# Changing the loops of a nanobody against YabP

A phenylalanine on a β-strand is the most distinctive residue of this site on sporulation protein YabP, from a Clostridiales bacterium. Around its aromatic ring, the site offers hydrophobic side chains, small polar groups, a lysine and an aspartate.

Target sequence: MEQNLNHGLKIEYGQGLTATAVTDVISFNDREVRVALNGGKRLHVFGENLKISGFNKQSGELRLSGFITAIKYLAQSVSAVKKLFK

Starting nanobody: QVQLVESGGGSVQAGGSLRLSCAASGSTDDILMAGWFRQAPGKEREGVAALSLVLGKTYYADSVKGRFTVSLDNAKNTVYLQMNSLKPEDTALYYCAAGSTLGSGILRPEDYDYWGQGTQVTVSA

Folding the sequences together gives this model.
């Protein structure tokens, strides 16, 4: 059974964000967070006063607090290592 | 709750080395950062070295860069501070701290939730 198909994103305006199926936090500061998702995709979160209020690598749950201003999914990062196969 | 127990403090002459240990116990699964702080008499508590458990990165105060190294042994839930080339100015009470929220102030004491009782480091000229 594949648990990694349940990527979700919940944003509570002005309070924060919860993401699932997160495999790693690639970079973080108070204005930007970049995370890896299962399946190789990447998620880039923009905001103000961002803090990581929880991260469980086993469950894949990431919790951020702060004001979220933008969300981007980056398809390019999926092929960064695998460019040789395309 | 998380309980932190420091050890390894003591007296040493300038130029010497000490290794501090901080054993963590209790509900450590939510800890996202750990670090070392120090307080000399008459001064504010200051960040010395810290480790982000989320990013796997280490951070150091400018005054200790190149001399101190922070590291983690996950199997033992223990954080270490290796202090080399010690100076009299390093004399202080050293605290281990842990936090469950990772923000921009990883060397700021106010961002940490759990604290040890401290271990004295004294460096004589």
């Amino acid at each position: 059974m594949e648990q990694n198909l349940n990527h979700g994103l919940k944003i509570e305006y002005g309070q924060g964000l919860t993401a699932t199926a997160v495999t790693d936090v690639i970079s973080f500061n108070d204005r930007e967070v970049r995370v890896a998702l299962n399946g190789g995709k990447r998620l880039h979160v923009f905001g103000e006063n961002l803090k990581i209020s929880g991260f469980n690598k086993q469950s894949g749950e990431l919790r951020l607090s702060g004001f979220i201003t933008a969300i981007k999914y980056l398809a390019q990062s999926v092929s960064a290592v695998k460019k040789l196969f395309k | 709750q998380v309980q932190l127990v420091e050890s390894g403090g003591g007296s040493v002459q300038a130029g010497g080395s000490l290794r501090l240990s901080c054993a963590a116990s209790g509900s450590t699964d939510d800890i996202l950062m750990a670090g070392w702080f120090r307080q000399a008499p008459g001064k504010e508590r200051e960040g010395v070295a810290a480790l982000s458990l989320v990013l796997g990165k280490t951070y150091y105060a400018d005054s200790v860069k190149g001399r101190f190294t922070v590291s983690l042994d996950n199997a033992k839930n223990t954080v270490y501070l290796q202090m080399n080339s010690l100076k009299p100015e390093d004399t202080a009470l050293y605290y281990c701290a842990a936090g469950s929220t990772l923000g921009s102030g990883i060397l700021r004491p106010e961002d940490y939730d759990y604290w040890g009782q401290g271990t004295q480091v004294t460096v004589s000229a």

All structures and binding effects described here were model predictions, and experiments might show something different. Residues are numbered sequentially along each chain, without an antibody numbering scheme. Target residues are always identified as such, and all others belong to the binder.

In the starting model, L102 in CDR3 lay against target F28 and I52 and formed a backbone-to-backbone hydrogen bond with the latter, while T101 met target K51. L32 in CDR1 also touched target I52. In CDR2, V54 rested on target V25, and L55 covered target V25, S27 and F28. Each mutant was built from and compared with the best design so far, called the incumbent.

1. The mutant with S100V, T101A and L102F in CDR3 was predicted to associate about as readily as the starting design. F102 preserved the leucine's contacts and hydrogen bond, whereas the shorter A101 let go of target K51. New contacts elsewhere, including a salt bridge from D111 to that lysine, may have compensated. The changes were not kept.

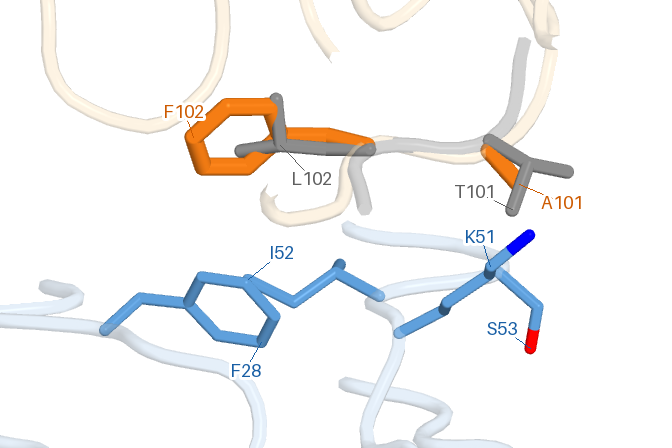
L102F and T101A beside target F28, K51, I52 and S53, with old side chains in gray, new ones in orange and target residues in blue. These views use one predicted model apiece and draw its polar contacts as dashes; the text counts only contacts that most of the models share.

2. When L55M, S100Q and G103Q were applied, binding was predicted to strengthen. M55 covered the same residues as the leucine, and Q100 stayed at the fringe. Q103 put a side chain against target K51, which glycine had only brushed, and L32 gained target G54. No single change could be credited, and all three entered the new incumbent.

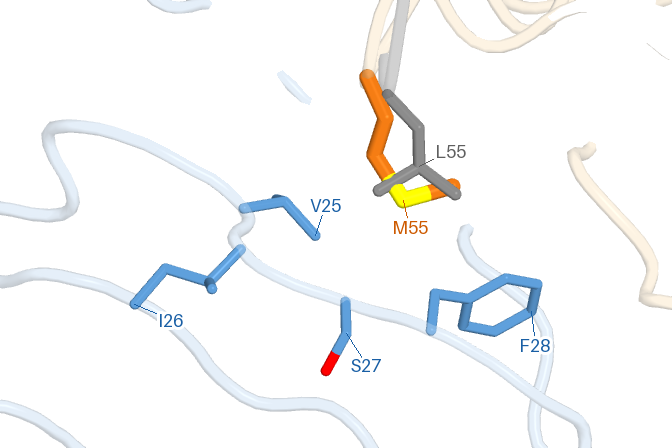
L55M beside target V25, I26, S27 and F28.

3. Q103S left the nanobody a stronger predicted binder and was carried forward. Serine still lay against target K51, and neighbouring S104 now reached target D30. A short side chain may have supplied the useful contact with less flexibility to lose on binding.

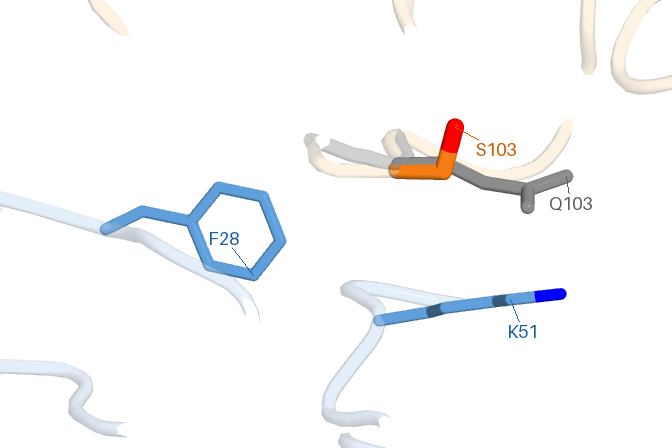
Q103S beside target F28 and K51.

4. Modeling suggested that, upon L32F, T101I and S104W, the binder lost much of its affinity. The old residues had met target I52 and G54, target K51 and target D30, respectively. With all three enlarged, the binder could not be placed reliably, so no contacts were available to identify the cause.

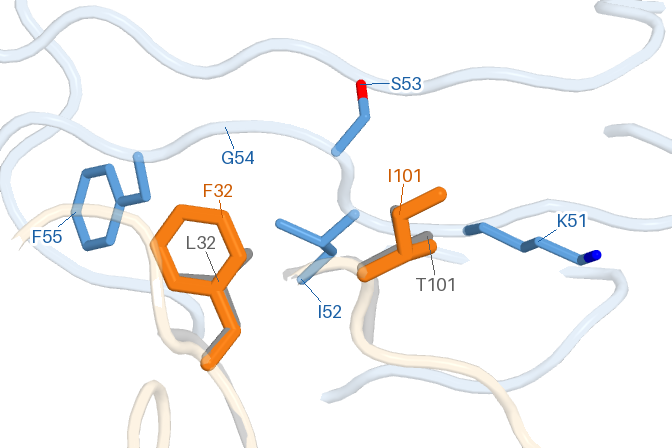
L32F and T101I beside the target strand from K51 to F55.

5. Per the model, M33A probably impaired recognition of the target. Neither side chain at this CDR1 position made a lasting target contact, so the interface did not explain the loss. Methionine may have supported the loops from within.

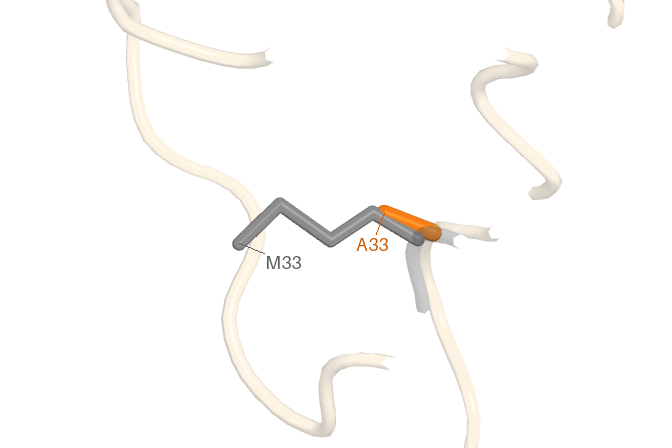
M33A, with no target residue near enough to be drawn.

6. The mutant with T101I and S104W was predicted to associate less readily than the incumbent. Yet I101 kept target K51 and added target S53, while W104 spread from target D30 onto target F28 and N29. These broader contacts did not account for the decline, and the pair was dropped.

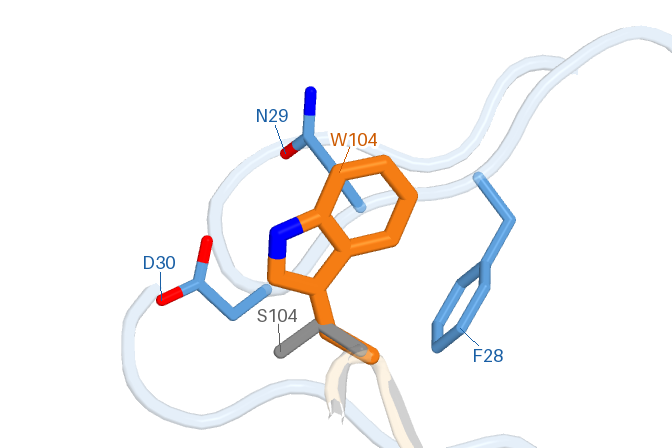
S104W beside target F28, N29 and D30.

7. With T28V, L32F and S104W applied, predicted binding weakened sharply, and no dependable binding geometry emerged. T28 had lain outside the interface. Both mutants containing L32F had now behaved this way, suggesting that a rigid ring fitted poorly where leucine met target I52 and G54, although the change was not isolated.

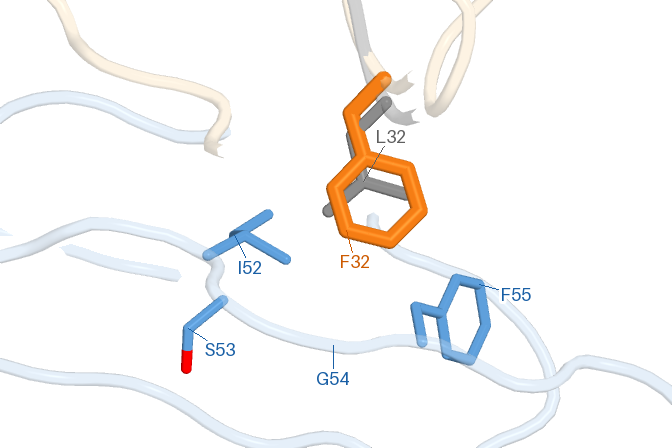
L32F beside target I52, S53, G54 and F55.

8. S52N and S104W together made the nanobody a stronger binder in the model, and both were kept. Position 52 in CDR2 had no stable target contact before or after. The broad tryptophan ring covered target F28, N29 and D30, where serine had reached only the aspartate, while M55 lost target F28. The contrast with mutant 6 suggested that T101I had been harmful, that S52N helped indirectly, or both.

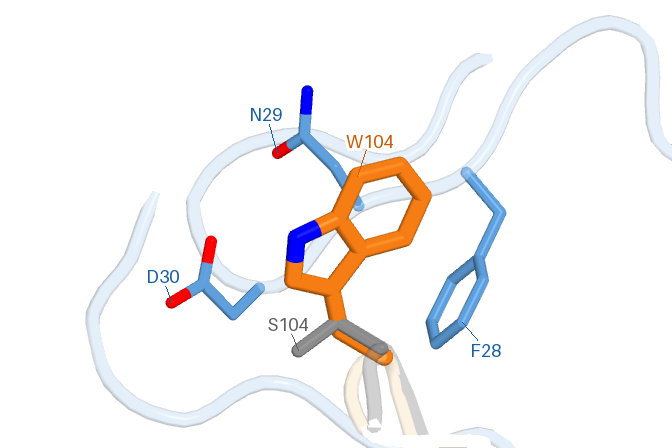
S104W beside target F28, N29 and D30.

9. Upon L102N and S103T, modeling indicated a large loss of affinity and gave no trustworthy complex. Asparagine is close to leucine in size, but its polar amide probably suited the hydrophobic target F28 and I52 poorly. Threonine's extra methyl group, at the position facing target K51, may also have contributed.

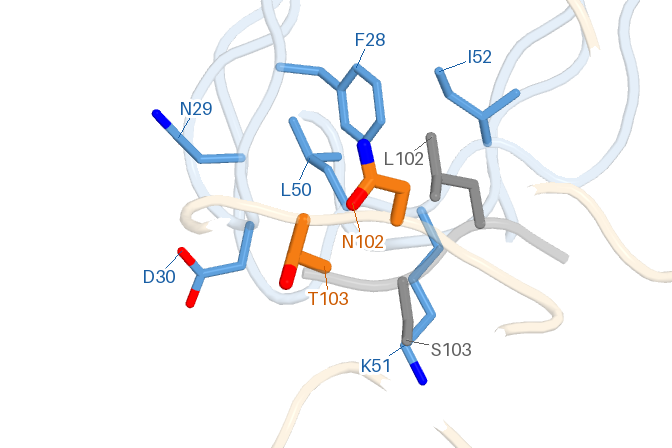
L102N and S103T beside target F28, D30, K51 and I52.

10. According to the model, L32Q and L102P probably impaired recognition severely, leaving the binder's placement uncertain. Both leucines had rested on target I52. Glutamine brought polarity to that contact, while proline restricts the backbone and lacks an amide hydrogen, which could have disrupted the hydrogen bond to the target strand.

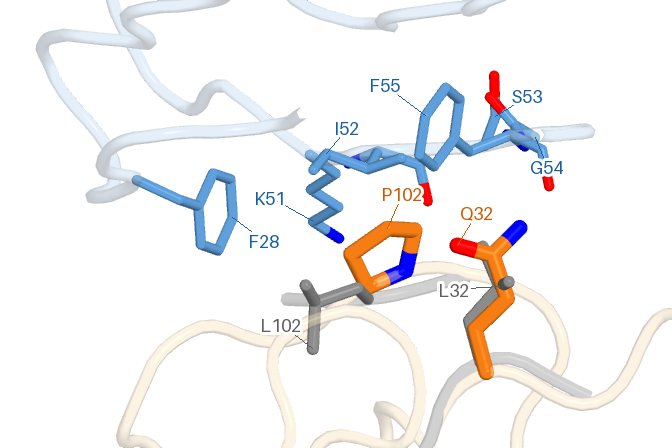
L102P and L32Q, laid onto the earlier design's pose, beside target F28, I52 and G54.

11. The S103G mutant was predicted to associate far less readily than the incumbent. Glycine merely grazed target F28 and K51, the binder shifted, and W104 lost target F28. This single change suggested that serine both engaged target K51 and steadied CDR3 in a way that flexible glycine could not.

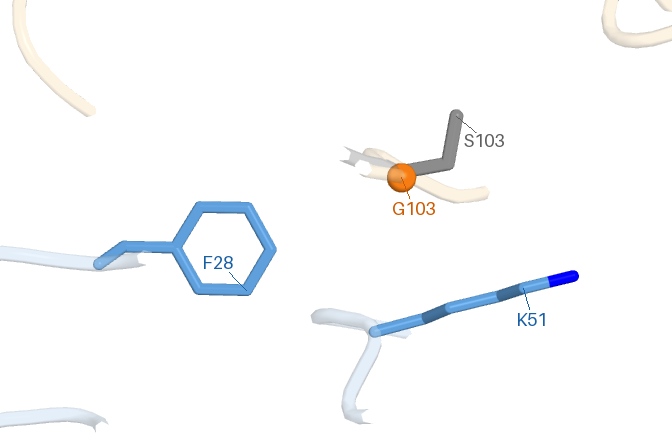
S103G beside target F28 and K51.

12. When K57R was applied in CDR2, predicted binding persisted essentially unchanged. Lysine had made no consistent contact, and arginine only skimmed target I26 while preserving the positive charge. The incumbent stayed.

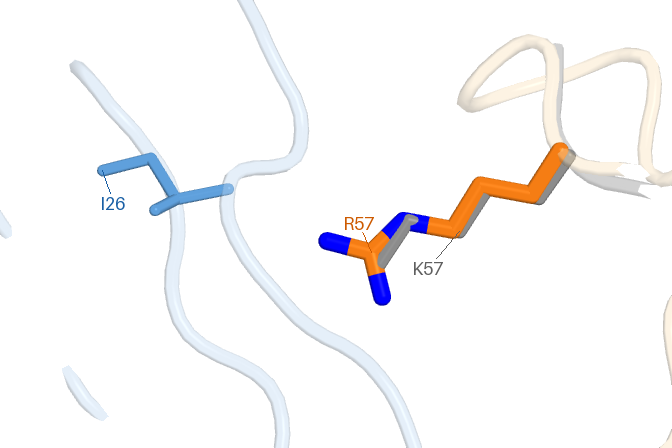
K57R beside target I26.

13. T28V left the nanobody an about equally good predicted binder and was not adopted. Neither residue at this CDR1 position engaged the target. Its neutrality here made it an unlikely cause of the loss in mutant 7, adding to the suspicion on L32F.

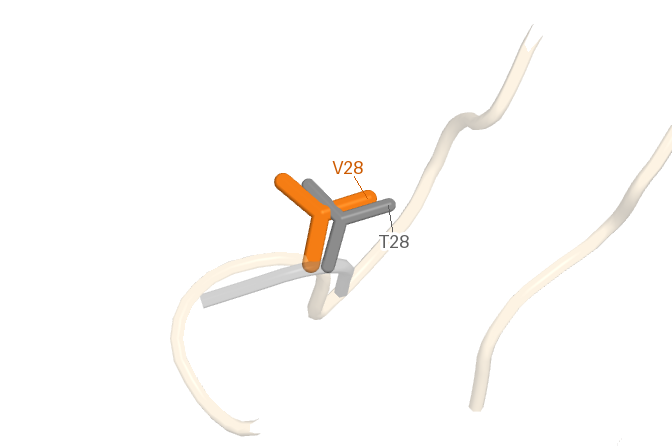
T28V, with no target residue near enough to be drawn.

14. Modeling suggested that, upon W104R and D111L in CDR3, the binder lost affinity. Arginine formed a salt bridge with target D30 but gave up target F28 and N29. D111L removed a negative charge that had lightly touched target K51. The new ion pair apparently could not repay these combined losses.

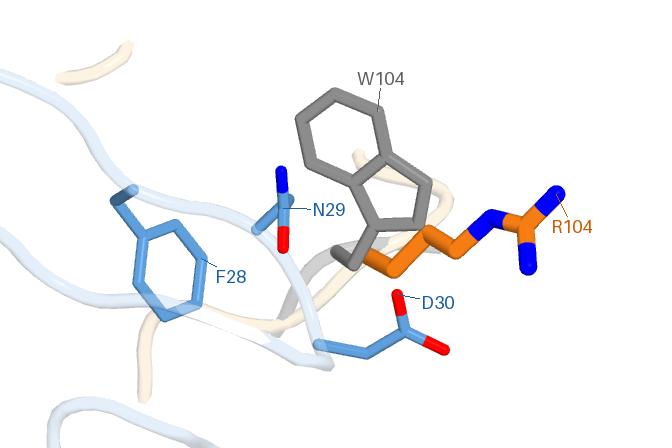
W104R beside target F28, N29 and D30.

15. Per the model, I106L probably left recognition intact. This CDR3 position had no persistent target contact with either residue, and the swap conserved size and hydrophobicity. The incumbent was retained.

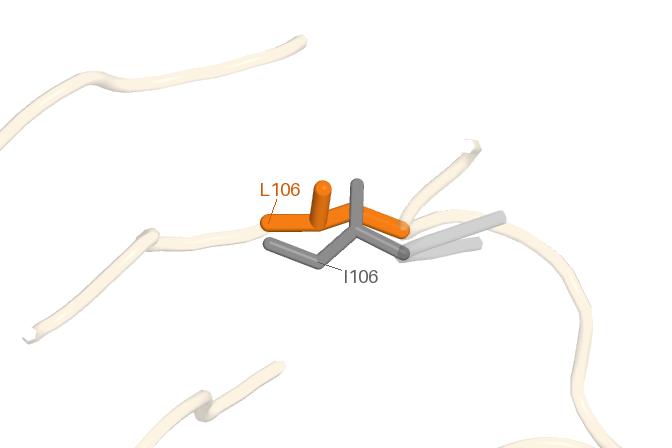
I106L, with no target residue near enough to be drawn.

16. The mutant with Q100F, S103G and W104S was expected to associate far less readily than the incumbent. F100 remained as peripheral to target I52 and S53 as glutamine had been. G103 loosened the contact with target K51, and S104 only grazed part of the patch that tryptophan had covered. S103G alone had already caused a large drop, so the cost of the other changes was unclear.

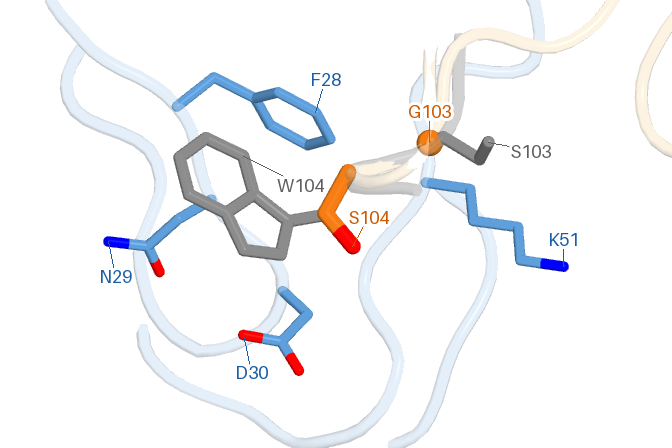
W104S and S103G beside target F28, N29, D30 and K51.

17. When M55V was applied, computed binding weakened greatly. Methionine had lain against target V25 and S27, whereas valine made only glancing contacts along that strand, and V54 lost target F55. The short, β-branched side chain probably lacked the reach of methionine or the original leucine.

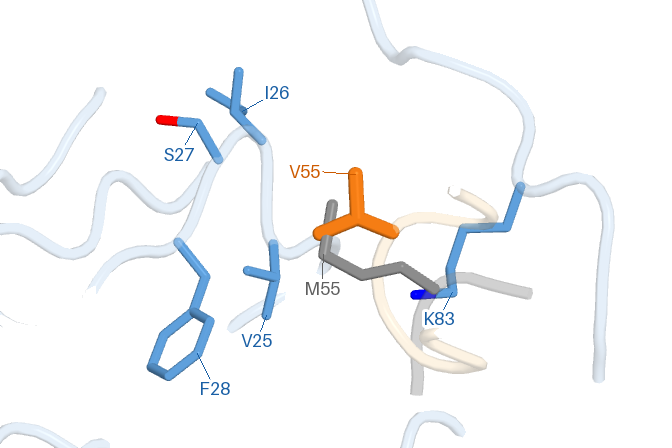
M55V beside target V25, I26, S27 and F28.

The best design was mutant 8, which carried S52N, L55M, S100Q, G103S and S104W relative to the start. It was predicted to bind far better than the starting nanobody, with moderate confidence in the modeled interface.

Final nanobody: QVQLVESGGGSVQAGGSLRLSCAASGSTDDILMAGWFRQAPGKEREGVAALNLVMGKTYYADSVKGRFTVSLDNAKNTVYLQMNSLKPEDTALYYCAAGQTLSWGILRPEDYDYWGQGTQVTVSA

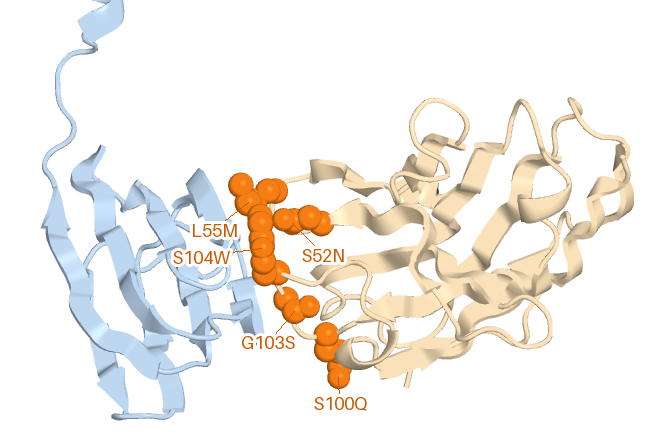
The whole final complex, with the target in pale blue, the binder in pale orange and side chains that differ from the start as orange spheres.

For this target, the predictions favored a hydrophobic center, with L102 on target F28 and I52, its backbone hydrogen-bonded to the isoleucine, and L32 on target I52 and G54. Phenylalanine at 102 was tolerated in one combination. Beside the center, they favored T101 and a small serine at 103 against target K51, and tryptophan at 104 across target F28, N29 and D30, at least alongside N52. In CDR2, the preferred design placed V54 on target V25 and F55, and a long hydrophobic side chain at 55 on target V25 and S27.

The clearest things to avoid, each tested alone, were glycine at 103, valine at 55 and alanine at 33. Combined changes also argued against phenylalanine or glutamine at 32 and asparagine or proline at 102. Neither extra contacts nor a new salt bridge guaranteed better predicted binding.